Designing a minibinder against a MoaD/ThiS family protein

The target was a MoaD/ThiS family protein from a Chloroflexota bacterium. Members of this family are small sulfur carriers with a ubiquitin-like fold.

Target sequence: MKITVELQGYLDQYAPGEDATFSYEVAGGATVGDVLERLEISEELAAAVIVGGEATDRERTLAEGDRLTLMPPLAGG

The site in question combined helical residues (Y10, D12, Q13, Y14, E44 and L45) with loop residues (A15, P16, G17, S42, P73, L74 and A75), offering a mixture of aromatic, aliphatic and polar surfaces.

The starting design was a helical minibinder of 93 residues: SRNRLRRVLRLFFDLLAKIVRFFRELGIPIDLSQAAQTMKEAVEKNYSEKTAERFEELMNEMAELKEDPNGVDEFLAKHDEAKALVEAVIKAQ

Here is the predicted structure of the unmutated complex.
Amino acid sequence: MKITVELQGYLDQYAPGEDATFSYEVAGGATVGDVLERLEISEELAAAVIVGGEATDRERTLAEGDRLTLMPPLAGG
Amino acid sequence: SRNRLRRVLRLFFDLLAKIVRFFRELGIPIDLSQAAQTMKEAVEKNYSEKTAERFEELMNEMAELKEDPNGVDEFLAKHDEAKALVEAVIKAQ
Repeated sequence: MKITVELQGYLDQYAPGEDATFSYEVAGGATVGDVLERLEISEELAAAVIVGGEATDRERTLAEGDRLTLMPPLAGG
Repeated sequence: SRNRLRRVLRLFFDLLAKIVRFFRELGIPIDLSQAAQTMKEAVEKNYSEKTAERFEELMNEMAELKEDPNGVDEFLAKHDEAKALVEAVIKAQ
């Protein structure tokens, strides 16, 4: 299934290409945590997880066409 | 090059994450912004004030060099030294 991933702030250095927002193919039933692992993003670096405009967490199951936004911690890090 | 700078940025933030994870596992929750100072204090406790000042200098210099395309090799050398200090503190626990 295909999702859209947006990496904000310093997380953009973990993008597979040049763009911080990209189409990403994942297995059916993949979670946010599975995407973090495949992008090699440590959980300490991604404090806010947004799917479809809703704040959620790494256990959220993703669906075809979801938009996943990953944000750094708000407290200056 | 751009690939080298992205590697530098990854190394910098991965080191901060390693520090945050270490203290969180000890029951000391800190943010990324507190990582360098909190580890400096641990370096001082386990080694010396001079070693802790060196660690602080390394972290401050890396924070500046990570934005400089011409500073990649200097960053990498300082990162090796800083990471070795972090790993030594972790092993001492």

All the structures and outcomes described here were computed, and none was checked by experiment. Each variant was built from the current lead, meaning the best design up to that point, and compared with it.

1. The first variant combined R24E in the binder's helix 1 with L32F in helix 2. The starting design had no reliable placement on the target, so neither original residue could be assigned a partner. Relative to the current lead, the predicted binding outcome was a loss. The variant could not be placed reliably either, and the effects of reversing a charge and adding a ring could not be separated.

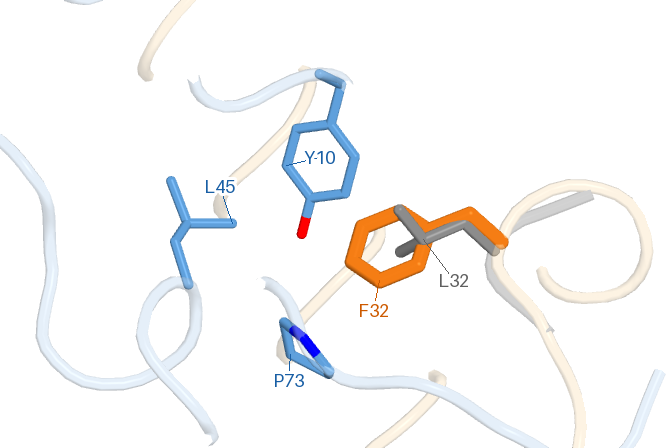
L32F near target Y10, L45 and P73, with the old binder laid onto the new pose, the old side chain in gray, the new one in orange and target residues in blue. Each close-up shows one of several predicted models, with close polar atoms joined by dashes; the text goes by what most predictions agree on, which may be fewer bonds.

2. F13Y added a hydroxyl to a ring in helix 1 whose contacts were unknown. The substitution rendered the binder less potent in the prediction, and it was dropped. The position of the binder remained uncertain, leaving no structural explanation.

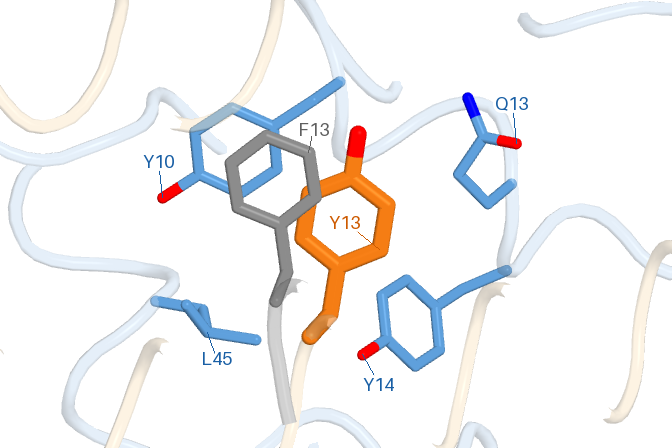
F13Y with target Y10, Q13, Y14 and L45.

3. L9Q exchanged a helix 1 leucine, also without an established partner, for a polar amide. The complex was expected to form about as readily as before. No dependable binding arrangement emerged, and the starting design remained the current lead.

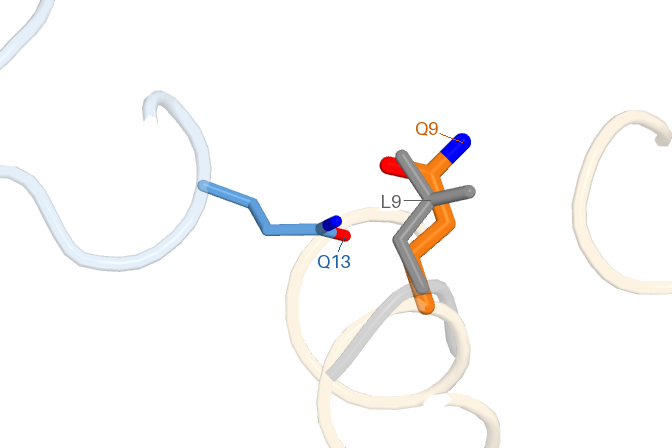
L9Q beside target Q13.

4. L9Q/F13I paired that glutamine with a branched aliphatic residue in place of the ring, again at positions with undefined contacts. The modelled complex seemed more loosely bound, and its geometry stayed unresolved. Since L9Q alone had made little difference, F13I was the likelier cause, either by itself or in combination with the glutamine.

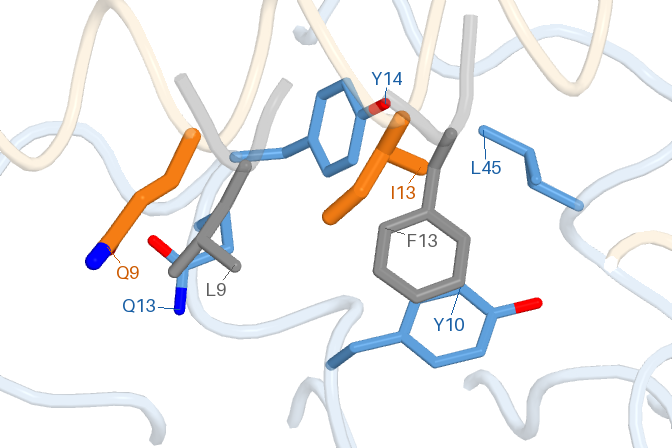
L9Q/F13I with target Y10, Q13, Y14 and L45.

5. R2K swapped one positive side chain for another near the binder's N terminus, where the arginine had no known contact. Against the current lead, the computed outcome was a wash. That was plausible for so conservative a change, although there was still no trustworthy interface to inspect. The arginine stayed.

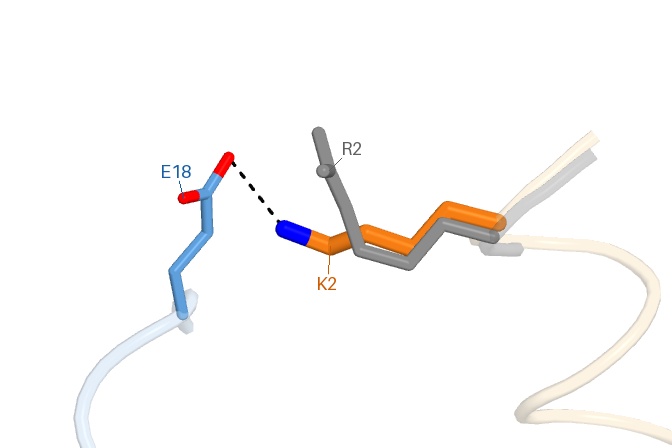
R2K beside target E18.

6. L9V/R10Y altered adjacent helix 1 residues, neither with an assignable partner, shortening the leucine and trading a positive charge for an aromatic ring. The pair made the binder a less potent predicted partner for the target. No new contacts could be trusted, and neither substitution could be singled out.

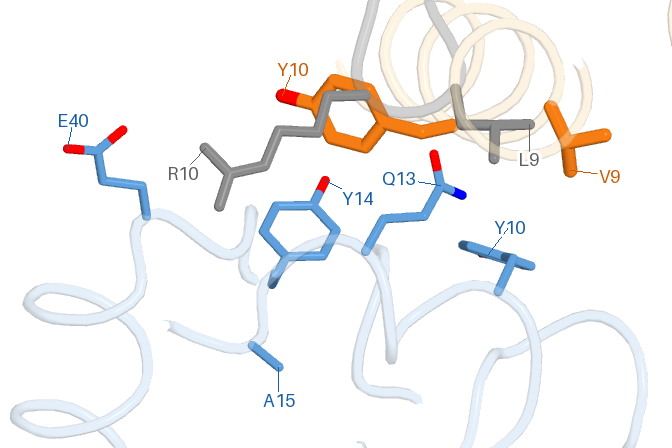
L9V/R10Y with target Y10, Q13, Y14, A15 and E40.

7. D14L/A17H replaced an acid with a hydrophobic residue and a small methyl group with a ring. What the original residues touched was likewise unknown. With these substitutions, the complex was predicted to form less readily. The binder still lacked a credible placement, so the result went unexplained.

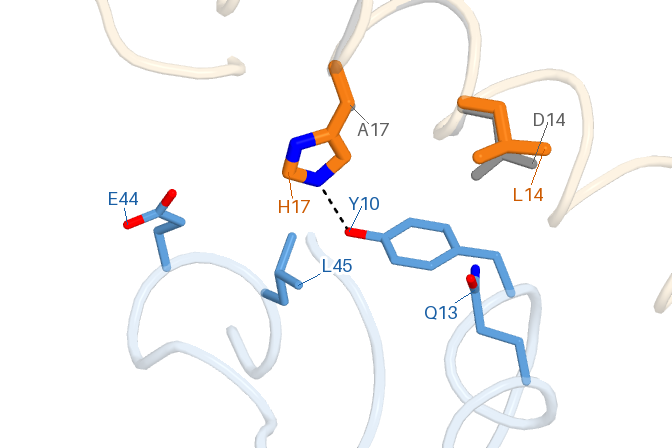
D14L/A17H near target Y10, Q13, E44 and L45, with the old binder laid onto the new pose.

8. L9N put a short amide in place of the helix 1 leucine, which had no defined contact in the starting design. The modelled complex seemed more tightly bound, and this variant became the current lead. The binder now had a credible placement, with its N9 resting against target Q13. Polarity alone was probably not the reason, because glutamine had brought no gain here. Asparagine is one methylene shorter, and that reach may have suited the neighboring target amide better.

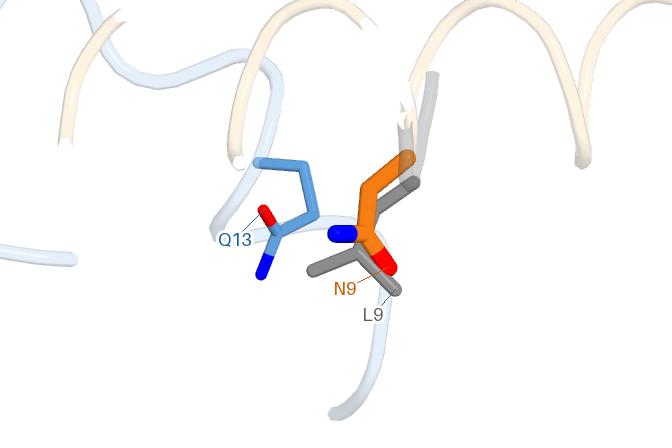
L9N beside target Q13.

9. F13Y was tried again, now alongside N9, with the phenylalanine lying against target Y10 and L45. The predicted outcome was a draw with the current lead, and the substitution was not kept. Tyrosine touched the same residues, while elsewhere binder D31 lost a hydrogen bond to the backbone of target G77. The ring appeared to do the packing, with no evident benefit from the hydroxyl.

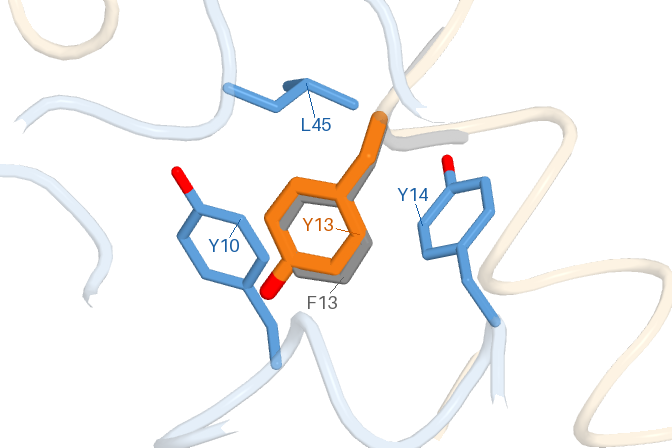
F13Y with target Y10, Y14 and L45.

10. D14M replaced a helix 1 aspartate that hydrogen-bonded to target Y14. The substitution rendered the binder far less potent in the prediction. The variant could no longer be placed with confidence. A carboxylate is a good acceptor for a tyrosine hydroxyl and methionine is a poor stand-in, so this bond probably helped to position the helix.

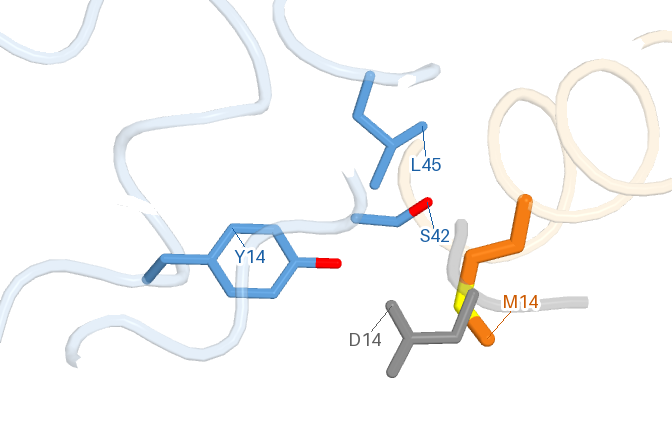
D14M with target Y14, S42 and L45.

11. L32V shortened a helix 2 residue that lay against target Y10, L45 and P73. The complex was expected to form more readily, and V32 joined N9 in the current lead. Valine kept the contacts with target Y10 and L45 but no longer reached P73. Binder D31 settled against that proline instead and gave up its bond to the target G77 backbone. The smaller side chain may have let the adjoining binder loop sit more snugly.

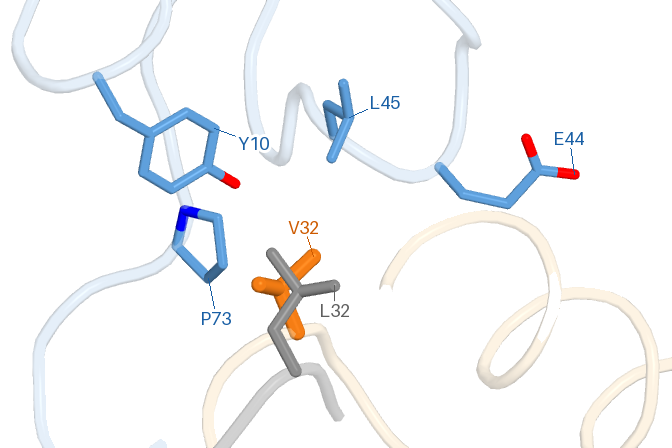
L32V with target Y10, E44, L45 and P73.

12. S33L enlarged the next residue in helix 2, a serine that only grazed G76 and G77 at the target's tail. With leucine there, the computed complex seemed more tightly bound, and the substitution was carried forward. L33 nestled against target P73 and L74, while binder R6 gained a hydrogen bond to the backbone of target D12. The likeliest explanation was that leucine covered a nonpolar stretch of loop that serine was too small and polar to use.

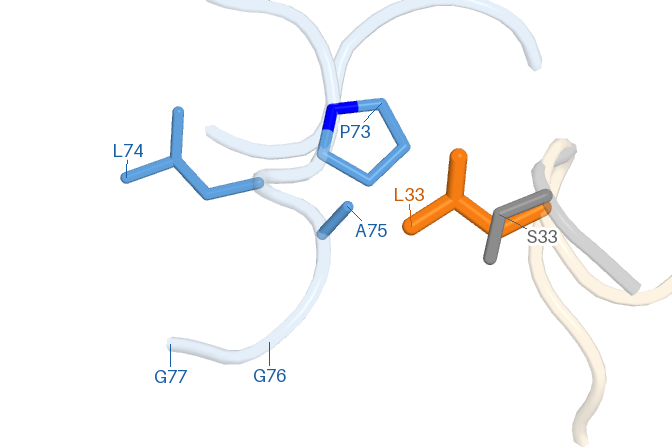
S33L with target P73, L74, A75, G76 and G77.

13. F13Y/A84D changed the helix 1 ring, which by now touched target Y10, Y14 and L45, together with a helix 4 alanine that had no lasting target contact. Compared with the current lead, the predicted outcome was a gain, and both were kept. Binder Y13 retained the same partners, D84 made no consistent contact, and R6 lost its bond to the target D12 backbone. These contacts did not explain the improvement. F13Y alone had been unfavorable or neutral, but in earlier backgrounds, so neither substitution could take the credit.

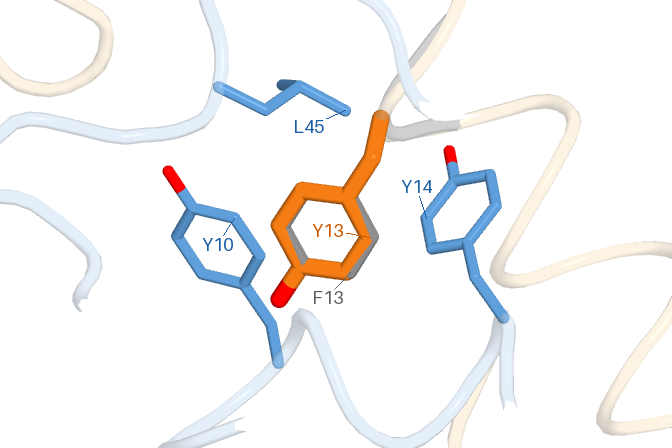
F13Y among target Y10, Y14 and L45.

14. R6Q replaced a helix 1 arginine that, in the current lead, hydrogen-bonded to the backbone of target A15 and G17. The substitution left predicted potency about where it was and was not adopted. Glutamine bonded to the backbone of target Q13 and A15 and leaned against Q13, while binder R2 picked up the bond to G17. This redistribution may have compensated, suggesting that position 6 did not need a positive charge.

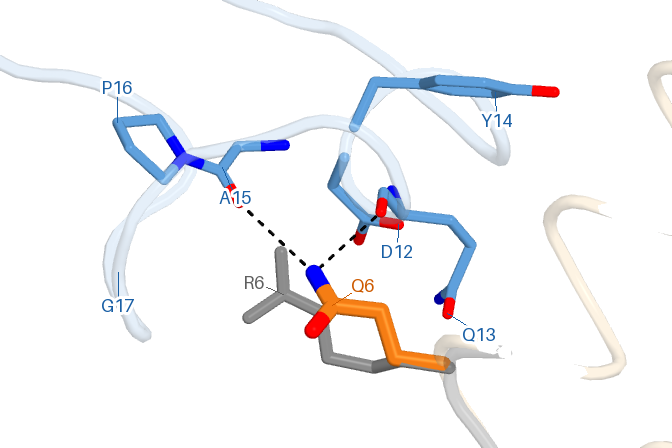
R6Q with target D12, Q13, Y14, A15, P16 and G17.

15. V20N/R21I changed neighbors farther along helix 1. Both had rested against target E44, and R21 also formed a salt bridge with it and a hydrogen bond to target S42. The complex was predicted to form far less readily. No reliable placement survived. Isoleucine could supply neither of the arginine's polar interactions, a plausible cause, but replacing the nonpolar valine with an amide may also have contributed.

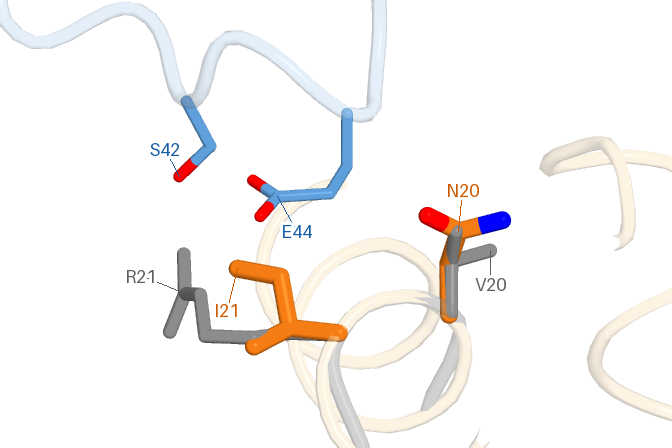
V20N/R21I near target S42 and E44, with the variant laid onto the earlier design's pose.

16. A17L added bulk to a helix 1 alanine that sat against target L45. The modelled complex seemed much more loosely bound, and the binder's position became uncertain. Although leucine suits a hydrophobic neighbor chemically, there was probably little room beyond the alanine's methyl group, so the larger side chain may have pushed the helix away.

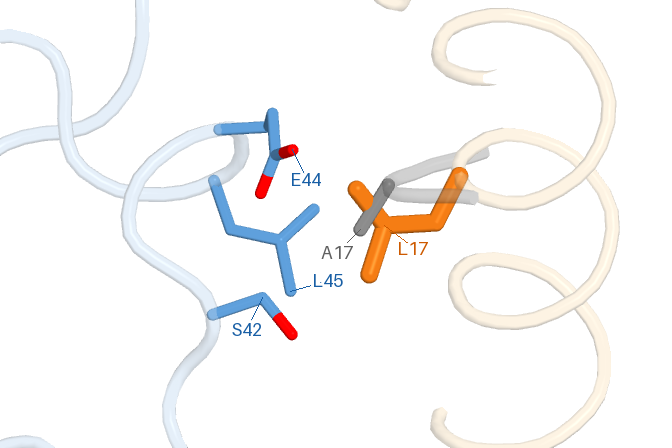
A17L with target S42, E44 and L45.

17. R6F/L33N replaced the arginine bonded to the backbone of target A15 and G17, along with the leucine that now lay against target P73 and A75. Relative to the current lead, the computed outcome was a large loss. F6 touched target Q13 but made no hydrogen bonds, and N33 bonded to the backbone of target L74 in place of the leucine's packing. Either exchange could have been costly, and the new contacts apparently did not make up for the old ones.

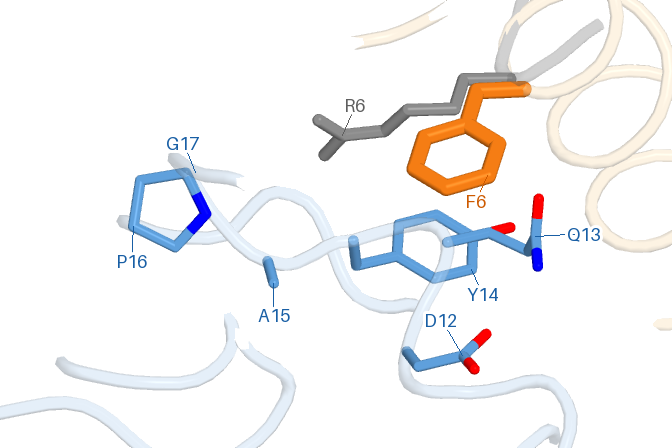
R6F with target D12, Q13, Y14, A15, P16 and G17.

18. R10H altered a helix 1 arginine that lay along target Q13 and Y14, hydrogen-bonded to the Q13 backbone and used its own backbone to bond with Y14. Histidine rendered the binder less potent in the prediction. It preserved the packing and the bond to Q13, but the bond to Y14 disappeared. Because that bond came from the binder's main chain, the shorter, stiffer side chain may have acted indirectly by shifting the helix.

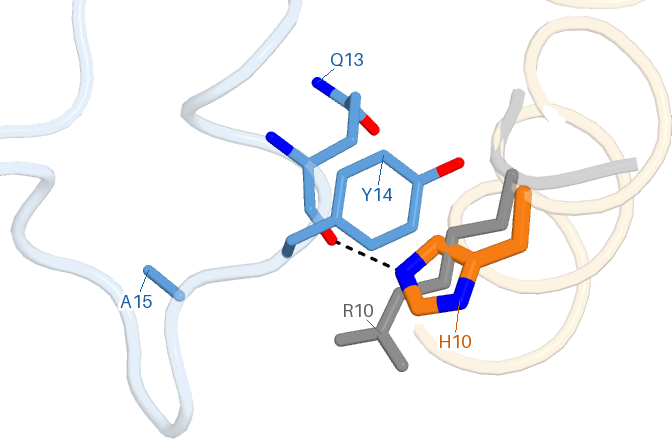
R10H with target Q13, Y14 and A15.

19. D31Q lengthened and neutralized the binder loop residue just before helix 2, which rested against target P73. The complex was expected to form much less readily. Q31 made no persistent target contact, binder L33 lost touch with P73, and binder Y13 lost its contact with target Y14. Aspartate often caps the start of a helix, so D31 may have been holding this part of the binder in shape as well as touching the target.

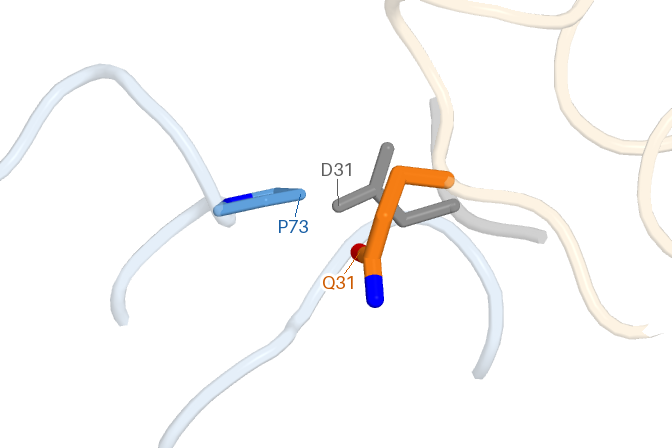
D31Q beside target P73.

The best design overall was variant 13, which carried L9N/F13Y/L32V/S33L/A84D. It was predicted to bind far better than the starting design, and its interface was modelled with confidence.

Final sequence: SRNRLRRVNRLFYDLLAKIVRFFRELGIPIDVLQAAQTMKEAVEKNYSEKTAERFEELMNEMAELKEDPNGVDEFLAKHDEAKDLVEAVIKAQ

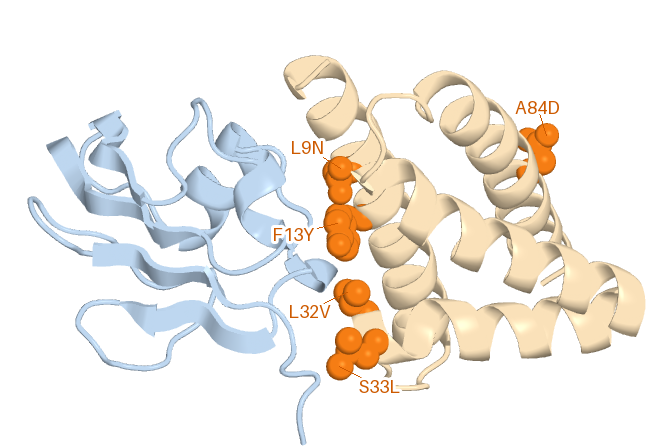
The whole final complex, with the target in pale blue, the binder in pale orange and the side chains that differ from the start as orange spheres.

The predictions favored a binder that laid helix 1 across the site, with polar residues around a closely packed center. Toward one end, binder position 6 suited a side chain able to hydrogen-bond to the target backbone, either arginine or glutamine. Position 9 favored asparagine against target Q13, position 10 arginine along Q13 and Y14, and position 14 aspartate bonded to Y14. In the center, an aromatic ring at binder position 13 covered target Y10, Y14 and L45, with a small alanine at position 17 beside L45. Farther along, binder V20 and R21 met target E44, and the arginine also reached S42.

Around the start of helix 2, the predictions favored aspartate at binder position 31 against target P73, a compact valine at 32 against Y10 and L45, and a nonpolar leucine at 33 against P73 and A75. The single changes they argued against most strongly were methionine at 14, leucine at 17 and glutamine at 31, with a smaller penalty for histidine at 10. They also strongly disfavored giving up the valine and arginine at 20 and 21 together, or losing the hydrogen bonds at 6 along with the hydrophobic packing at 33.